A helical minibinder against a YugN-like family protein

The starting design was a helical minibinder of 69 residues, modelled with its first two helices against the strands and loops of a YugN-like family protein from Bacillales. The structures and binding effects described here were all predicted by computation, and none was measured.

Target sequence: MVIKDSGIGTKEVFFADLEHYMSDLGFDRGAWDYKHATYDYKIEDKGNTYYLRIEATVTKGKLEDTHAELKLEEPYLGKHLFPHGFDYDCNMPDSVVQTAKRKLQMLNEKLSSH

Starting binder: SEEEIEELIEMAMADLQELRDRGLDEEESFWKFREIYHDFMREFRGERFQRFIRRRFGYYRRRLERAFQ

In silico complex, binder last:
């Protein structure tokens, strides 16, 4: 489930700043290489696990260069079906969606303040 | 247990094989492989389990590399 109107998509940020913001907000970096990183925030609801995922793509430099510049993509939710990965097409509980939106608002505030 | 972890790895690798059969390219396949690896490392936090997972994913990575040669 893509979360539109978060203010996150297309934002540009330095790698060092993004790592700091994501760590402060409780995101973990998932799969990454020199060009691309994934950031995940775990949300538990009624015995089910969901992840709020934000992908970042390098636009200048490479990971893990402190001054590498990254572009953020639109955030999305997935239901964790370990070991089968994520289901992005299931109905997301309102509590999960609202938790994700609150977290994105906090991230957007950090990104907007420089 | 290690036996249970291996069964779960086999299920995940079967999913990847199905995607490859449907036309997933080399770059997409290795990215998906990385995602699966990180999913297992995140799910199992014990040092002994993570050593086992690293060893098994090394084996499956070599198989994936051969499939594209």
């Amino acid at each position: 489930m893509v979360i539109k109107d978060s203010g996150i998509g297309t934002k540009e940020v330095f790698f060092a700043d993004l790592e700091h913001y994501m760590s402060d907000l409780g995101f973990d970096r998932g799969a990454w290489d020199y060009k691309h990183a994934t950031y995940d925030y775990k949300i538990e609801d009624k015995g089910n696990t969901y992840y709020l995922r934000i992908e970042a793509t390098v636009t200048k430099g490479k990971l893990e260069d402190t001054h590498a510049e990254l572009k953020l993509e639109e955030p999305y939710l997935g239901k964790h079906l370990f070991p089968h990965g994520f289901d992005y097409d299931c109905n997301m509980p309102d509590s999960v969606v609202q938790t994700a939106k609150r977290k994105l608002q906090m991230l957007n505030e950090k990104l907007s303040s420089h | 247990s290690e036996e249970e972890i291996e069964e779960l790895i086999e299920m995940a690798m079967a999913d990847l094989q199905e995607l490859r059969d449907r036309g997933l390219d080399e770059e997409e396949s290795f990215w998906k492989f990385r995602e699966i690896y990180h999913d297992f490392m995140r799910e199992f936090r014990g040092e002994r389990f993570q050593r086992f997972i690293r060893r098994r994913f090394g084996y499956y990575r070599r198989r994936l590399e051969r499939a594209f040669q």

The binder's second helix lay along the target's strands, while residues from both helices gathered around a target segment running from His80 to His84. Each mutant was compared with its parent, the best design up to that point.

The mutation p.Trp31Asn replaced a tryptophan in the second helix that rested on target Ala31, Trp32, Asp33 and His36. The mutant was predicted to bind far less strongly and was dropped. No reliable pose emerged, suggesting that a small amide could not replace the broad indole surface.

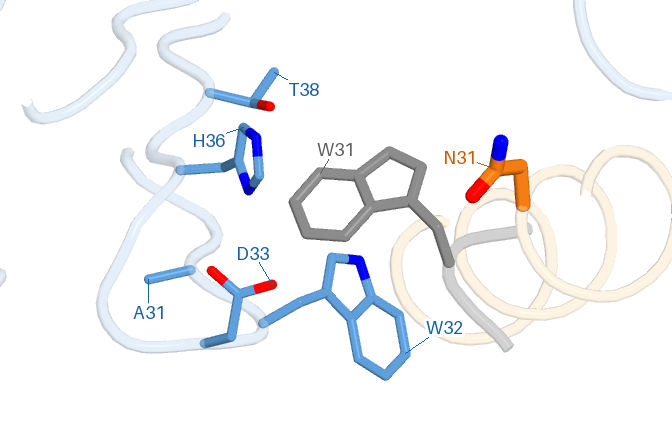
Binder p.Trp31Asn near target Ala31, Trp32, Asp33 and His36, with the old side chain gray, the new one orange and target residues blue. Only one of the repeated predictions is pictured each time, with dashes for its possible hydrogen bonds; the text counts only contacts that most of the models share.

On the same helix, p.Asp39His altered an aspartate that hydrogen-bonded to target His80 and lay against it and Phe82. The complex was predicted to form much less readily, and the parent stayed. The binder could not be placed with confidence, perhaps because the bulkier, largely neutral imidazole made a poor partner for His80.

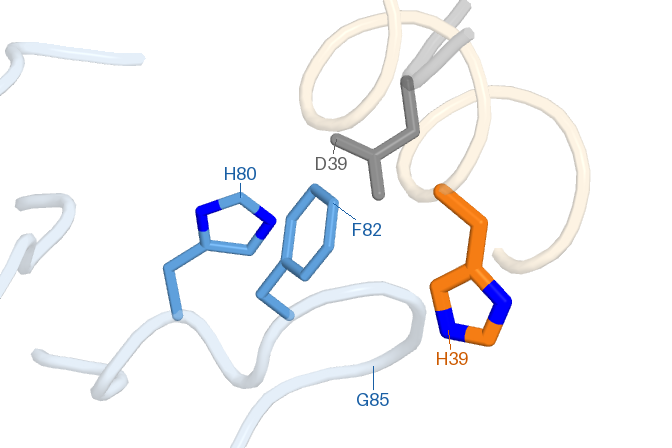
Binder p.Asp39His beside target His80, Phe82 and Gly85.

In the first helix, p.Glu10Gln neutralized a residue with no persistent target contact. Predicted recognition was about equal to the parent's, and the mutation was not kept. Glutamine also stayed clear of the target, so this charge apparently mattered little.

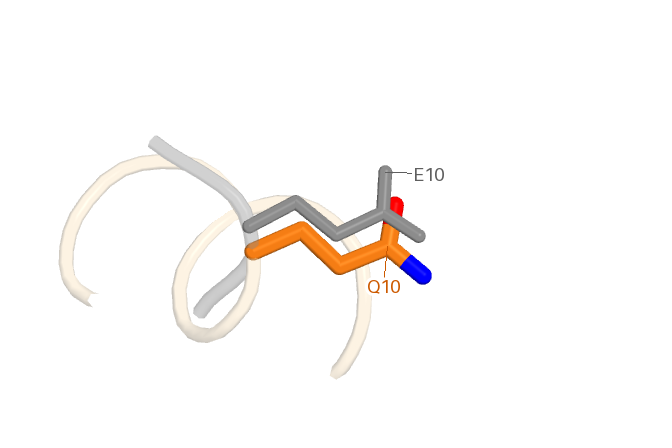
Binder p.Glu10Gln, with no target residue near enough to draw.

In the third helix, p.Phe49Ser removed an aromatic ring that had no lasting contact with the target. This mutant was predicted to bind more strongly, and it became the parent. Serine made no steady contact either, leaving the gain unexplained by the interface; an effect on the binder's own fold was one possibility.

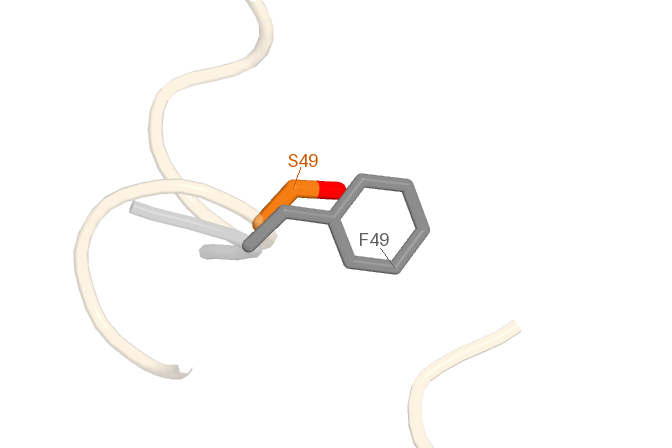
Binder p.Phe49Ser, with no target residue within drawing range.

The mutation p.Arg42Glu reversed a charge in the second helix. The arginine formed a salt bridge with target Asp40, packed and hydrogen-bonded with Tyr51, and lay near the like-charged Arg53. Complex formation was predicted to be far less favorable, and the mutant was discarded. Glutamate held no steady contact, binder Arg34 left target Ala31, and binder Glu35 came near the similarly charged target Glu55. Losing the Asp40 and Tyr51 interactions evidently outweighed any relief of repulsion from Arg53.

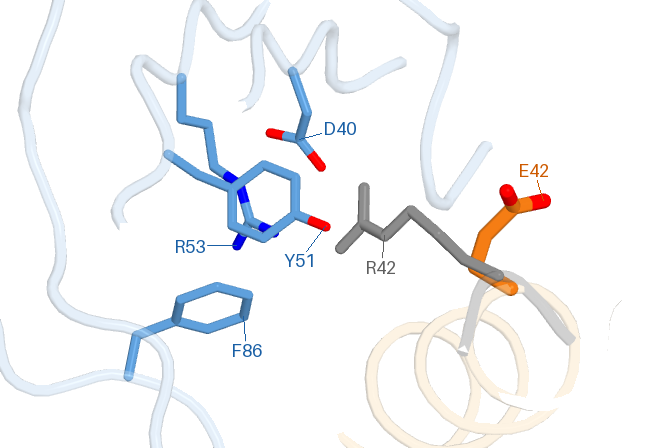
Binder p.Arg42Glu among target Asp40, Tyr51, Arg53 and Phe86.

Two turns earlier in the helix, p.Glu35Asp shortened the side chain that formed a salt bridge with target Arg53. Modelled recognition was essentially unchanged, so the parent remained. Aspartate preserved the bridge, although binder His38 lost touch with target Ala31. The pairing seemed to tolerate either length of acid.

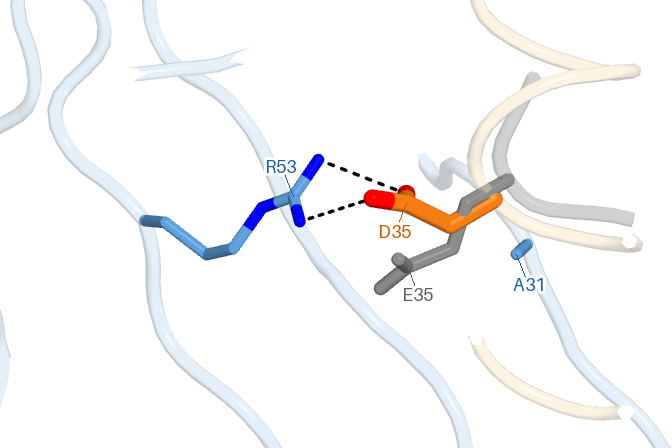
Binder p.Glu35Asp with target Ala31 and Arg53.

The mutation p.Asp15Glu lengthened a first-helix residue that hydrogen-bonded to target His84. The mutant was expected to bind much more weakly and was set aside. It had no dependable pose. Since the charge was conserved, the extra methylene may have put the carboxylate out of register with His84.

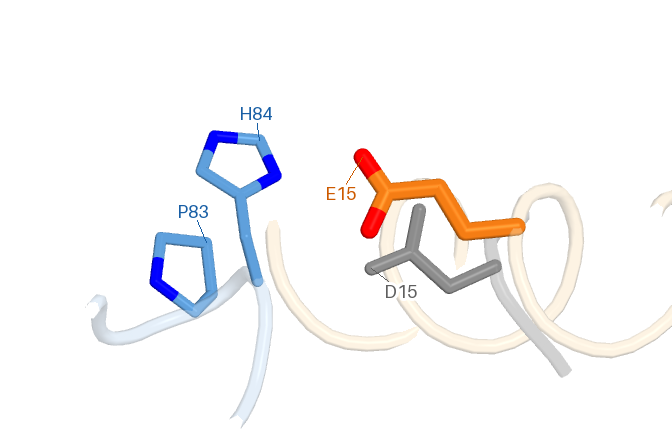
Binder p.Asp15Glu next to target Pro83 and His84.

In p.Phe40Ser, serine replaced a second-helix ring that packed against target Phe82 and Pro83. The complex was computed to form far less readily, and the parent was retained. No convincing arrangement was found. Aromatic and proline rings favor nonpolar neighbors, and serine presumably left them uncovered.

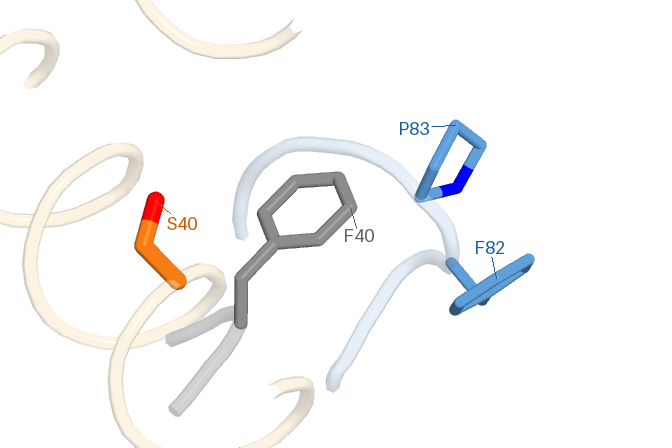
Binder p.Phe40Ser facing target Phe82 and Pro83.

The mutation p.Arg42Gln put a neutral amide in place of the arginine that engaged target Asp40 and Tyr51. Predicted recognition was much poorer than the parent's, and the mutant was abandoned. Its pose was uncertain. Glutamine brought no negative charge to repel Asp40, so the loss of arginine's own charge and reach was the likelier explanation for both substitutions here.

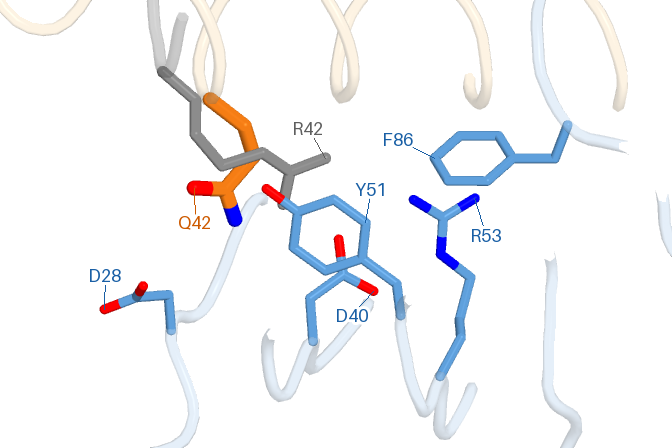
Binder p.Arg42Gln with target Asp40, Tyr51 and Arg53 among its neighbors.

With p.Glu35Asn, the binder's partner for target Arg53 became neutral while staying polar. The mutant was predicted to bind less strongly and was not pursued. The salt bridge disappeared and asparagine settled against target Ala31, while binder Arg34 lost its contact there. A polar amide on an alanine seemed poor compensation for an ion pair.

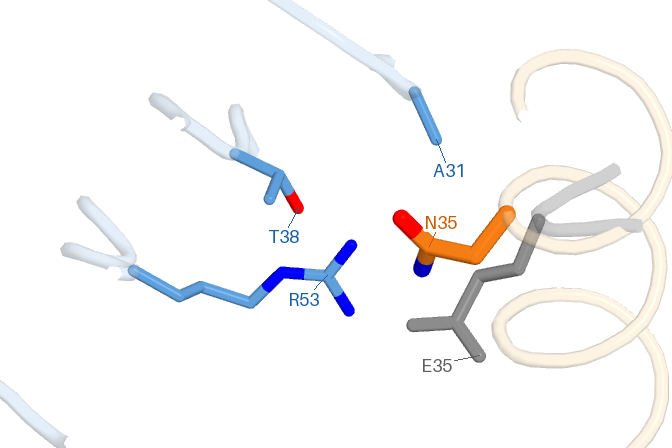
Binder p.Glu35Asn near target Ala31, Thr38 and Arg53.

The mutation p.Glu35Ile exchanged the same Arg53-paired glutamate for a branched hydrocarbon. The complex was predicted to form more readily, and this mutant became the parent, carrying Ser49 with it. Isoleucine packed on target Ala31, binder Trp31 extended its contacts to target Ala37 and Thr38, and binder Asp15 added packing against His84. Binder Arg34 lost its contact with target Ala31, and Arg42 its hydrogen bond to Tyr51. Because asparagine had also touched Ala31, the advantage plausibly came from isoleucine's nonpolar surface, which more than repaid the missing salt bridge.

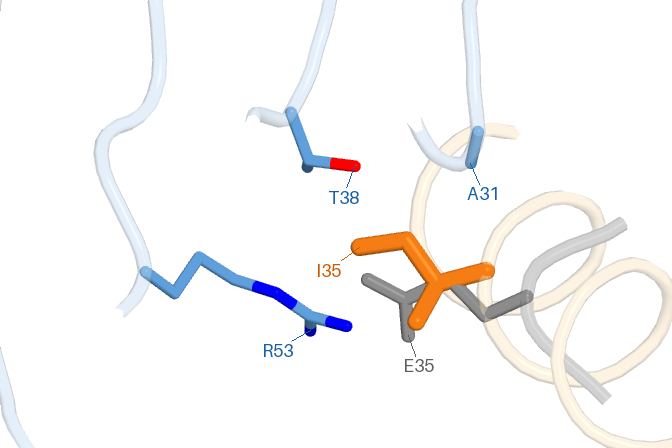
Binder p.Glu35Ile alongside target Ala31, Thr38 and Arg53.

The mutation p.Phe40Tyr added a hydroxyl to the ring resting on target Phe82 and Pro83. Modelled recognition fell far below the parent's, and phenylalanine was kept. Tyrosine held Phe82 but lost Pro83. Binder Met11 left target Pro83 and His84, and Asp15 lost its hydrogen bond to His84, although binder Leu8 reached His84 and Glu27 engaged target His36. The site apparently had no room for a polar tip without displacing the first helix.

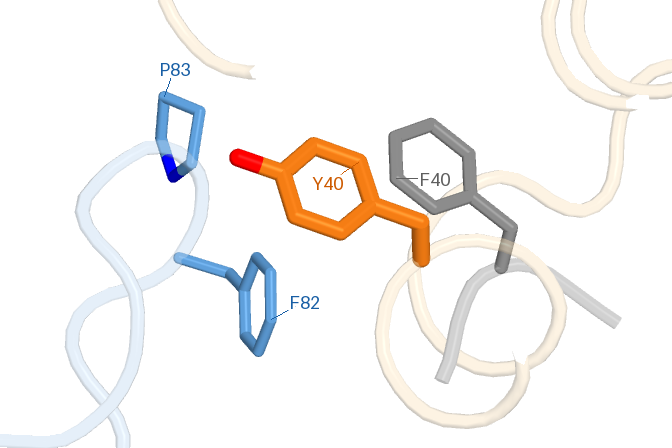
Binder p.Phe40Tyr against target Phe82 and Pro83.

In the second helix, p.His38Phe changed the ring lying over target Gly30 and Ala31. The mutant was expected to bind about as strongly, and the parent stood. Phenylalanine covered the same two residues, suggesting that a flat ring of either polarity suited this patch of small residues.

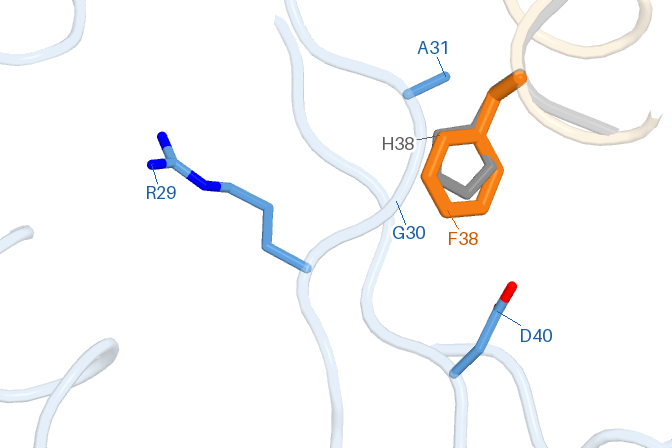
Binder p.His38Phe near target Arg29, Gly30, Ala31 and Asp40.

The mutation p.Asp15Ser shortened and neutralized the residue that both hydrogen-bonded to and packed against target His84. The complex was expected to form less readily, and the mutation was rejected. Serine made no lasting contact, binder Asp39 parted from target His80, and binder Arg34 from target Trp32. New hydrogen bonds, from binder Glu27 to target His36 and from Trp31 to Glu55, did not appear to compensate. Taken with the glutamate mutant, this implied that His84 called for a partner of aspartate's length.

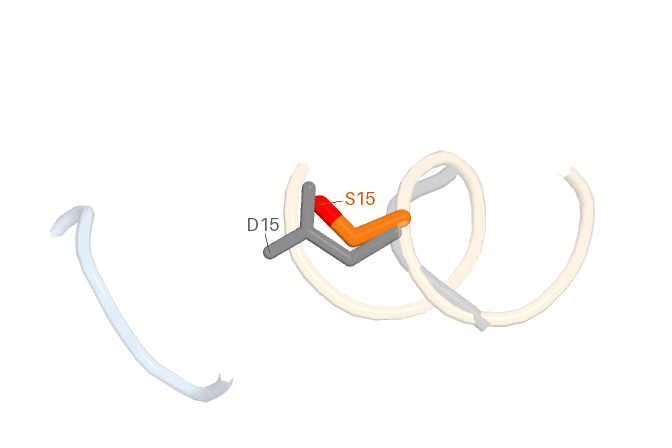
Binder p.Asp15Ser, with the old binder laid onto the new pose and no target residue close enough to draw.

The mutation p.Trp31Thr replaced the indole that now spanned target Ala31, Trp32, Asp33, His36, Ala37 and Thr38. Predicted recognition was far poorer, and the parent was unchanged. No trustworthy pose was obtained. Like asparagine, threonine was probably too small to cover this stretch.

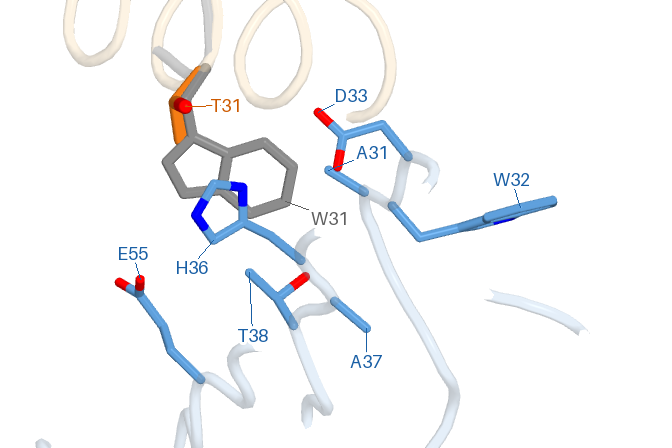
Binder p.Trp31Thr laid onto the parent's pose, near target residues including Ala31, Trp32, Asp33 and His36.

In p.Asp39Leu, a nonpolar side chain of similar shape replaced the aspartate that touched target Phe82 and hydrogen-bonded to His80. The mutant was computed to bind much less strongly and was left behind. It found no well-defined position on the target. Together with the histidine mutant, this pointed to a need for the carboxylate, which shape alone could not supply.

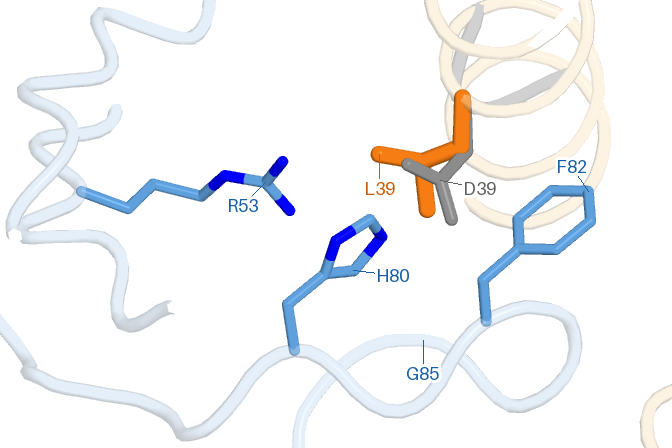
Binder p.Asp39Leu laid onto the parent's pose, beside target Arg53, His80, Phe82 and Gly85.

At the end of the second helix, p.Glu43His changed a residue that leaned on target Phe82. The complex was predicted to form about as readily, and the mutation was not adopted. Histidine kept that contact, while binder Trp31 gained a hydrogen bond to target Glu55 and Asp15 lost its packing on His84. Simple packing seemed to matter more here than charge.

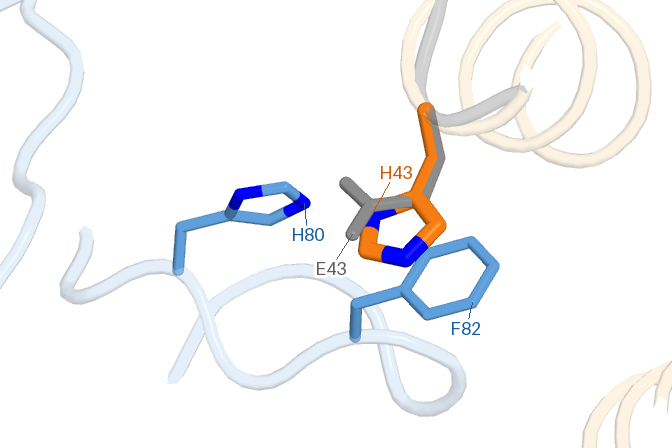
Binder p.Glu43His with target His80 and Phe82.

The best design overall was p.Glu35Ile+p.Phe49Ser. Its interface was modelled with confidence, and it was predicted to bind far better than the starting design.

Final binder: SEEEIEELIEMAMADLQELRDRGLDEEESFWKFRIIYHDFMREFRGERSQRFIRRRFGYYRRRLERAFQ

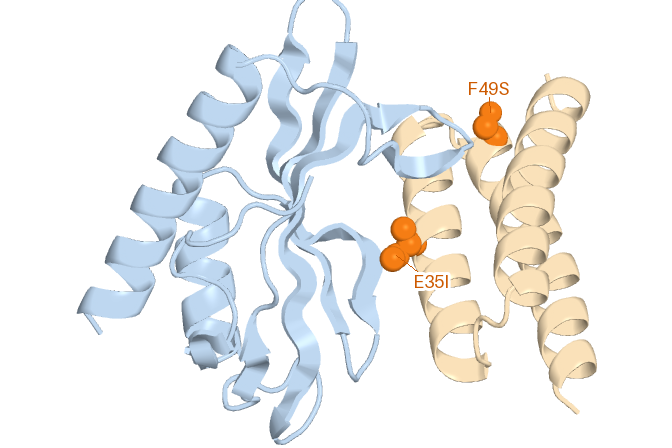
The final complex, with the target pale blue, the binder pale orange and the side chains that differ from the start as orange spheres.

The predictions favored a binder with five anchors. These were a broad Trp31 over the target strands around Trp32 and His36, a nonpolar Phe40 against Phe82 and Pro83, short acids at Asp15 and Asp39 for target His84 and His80 respectively, and a long, positive Arg42 for target Asp40 and Tyr51. At binder position 35, isoleucine on target Ala31 was preferred to an acid paired with Arg53, and either was preferred to asparagine. Position 38 accepted histidine or phenylalanine, position 43 accepted glutamate or histidine, and serine was favored at position 49, away from the interface. Binder Leu8, Met11, Glu27, Arg34 and Phe44 also touched the target but went untested. The changes the predictions warned against were shrinking Trp31, making Phe40 smaller or more polar, lengthening or neutralizing Asp15, and removing the charge of Asp39 or Arg42.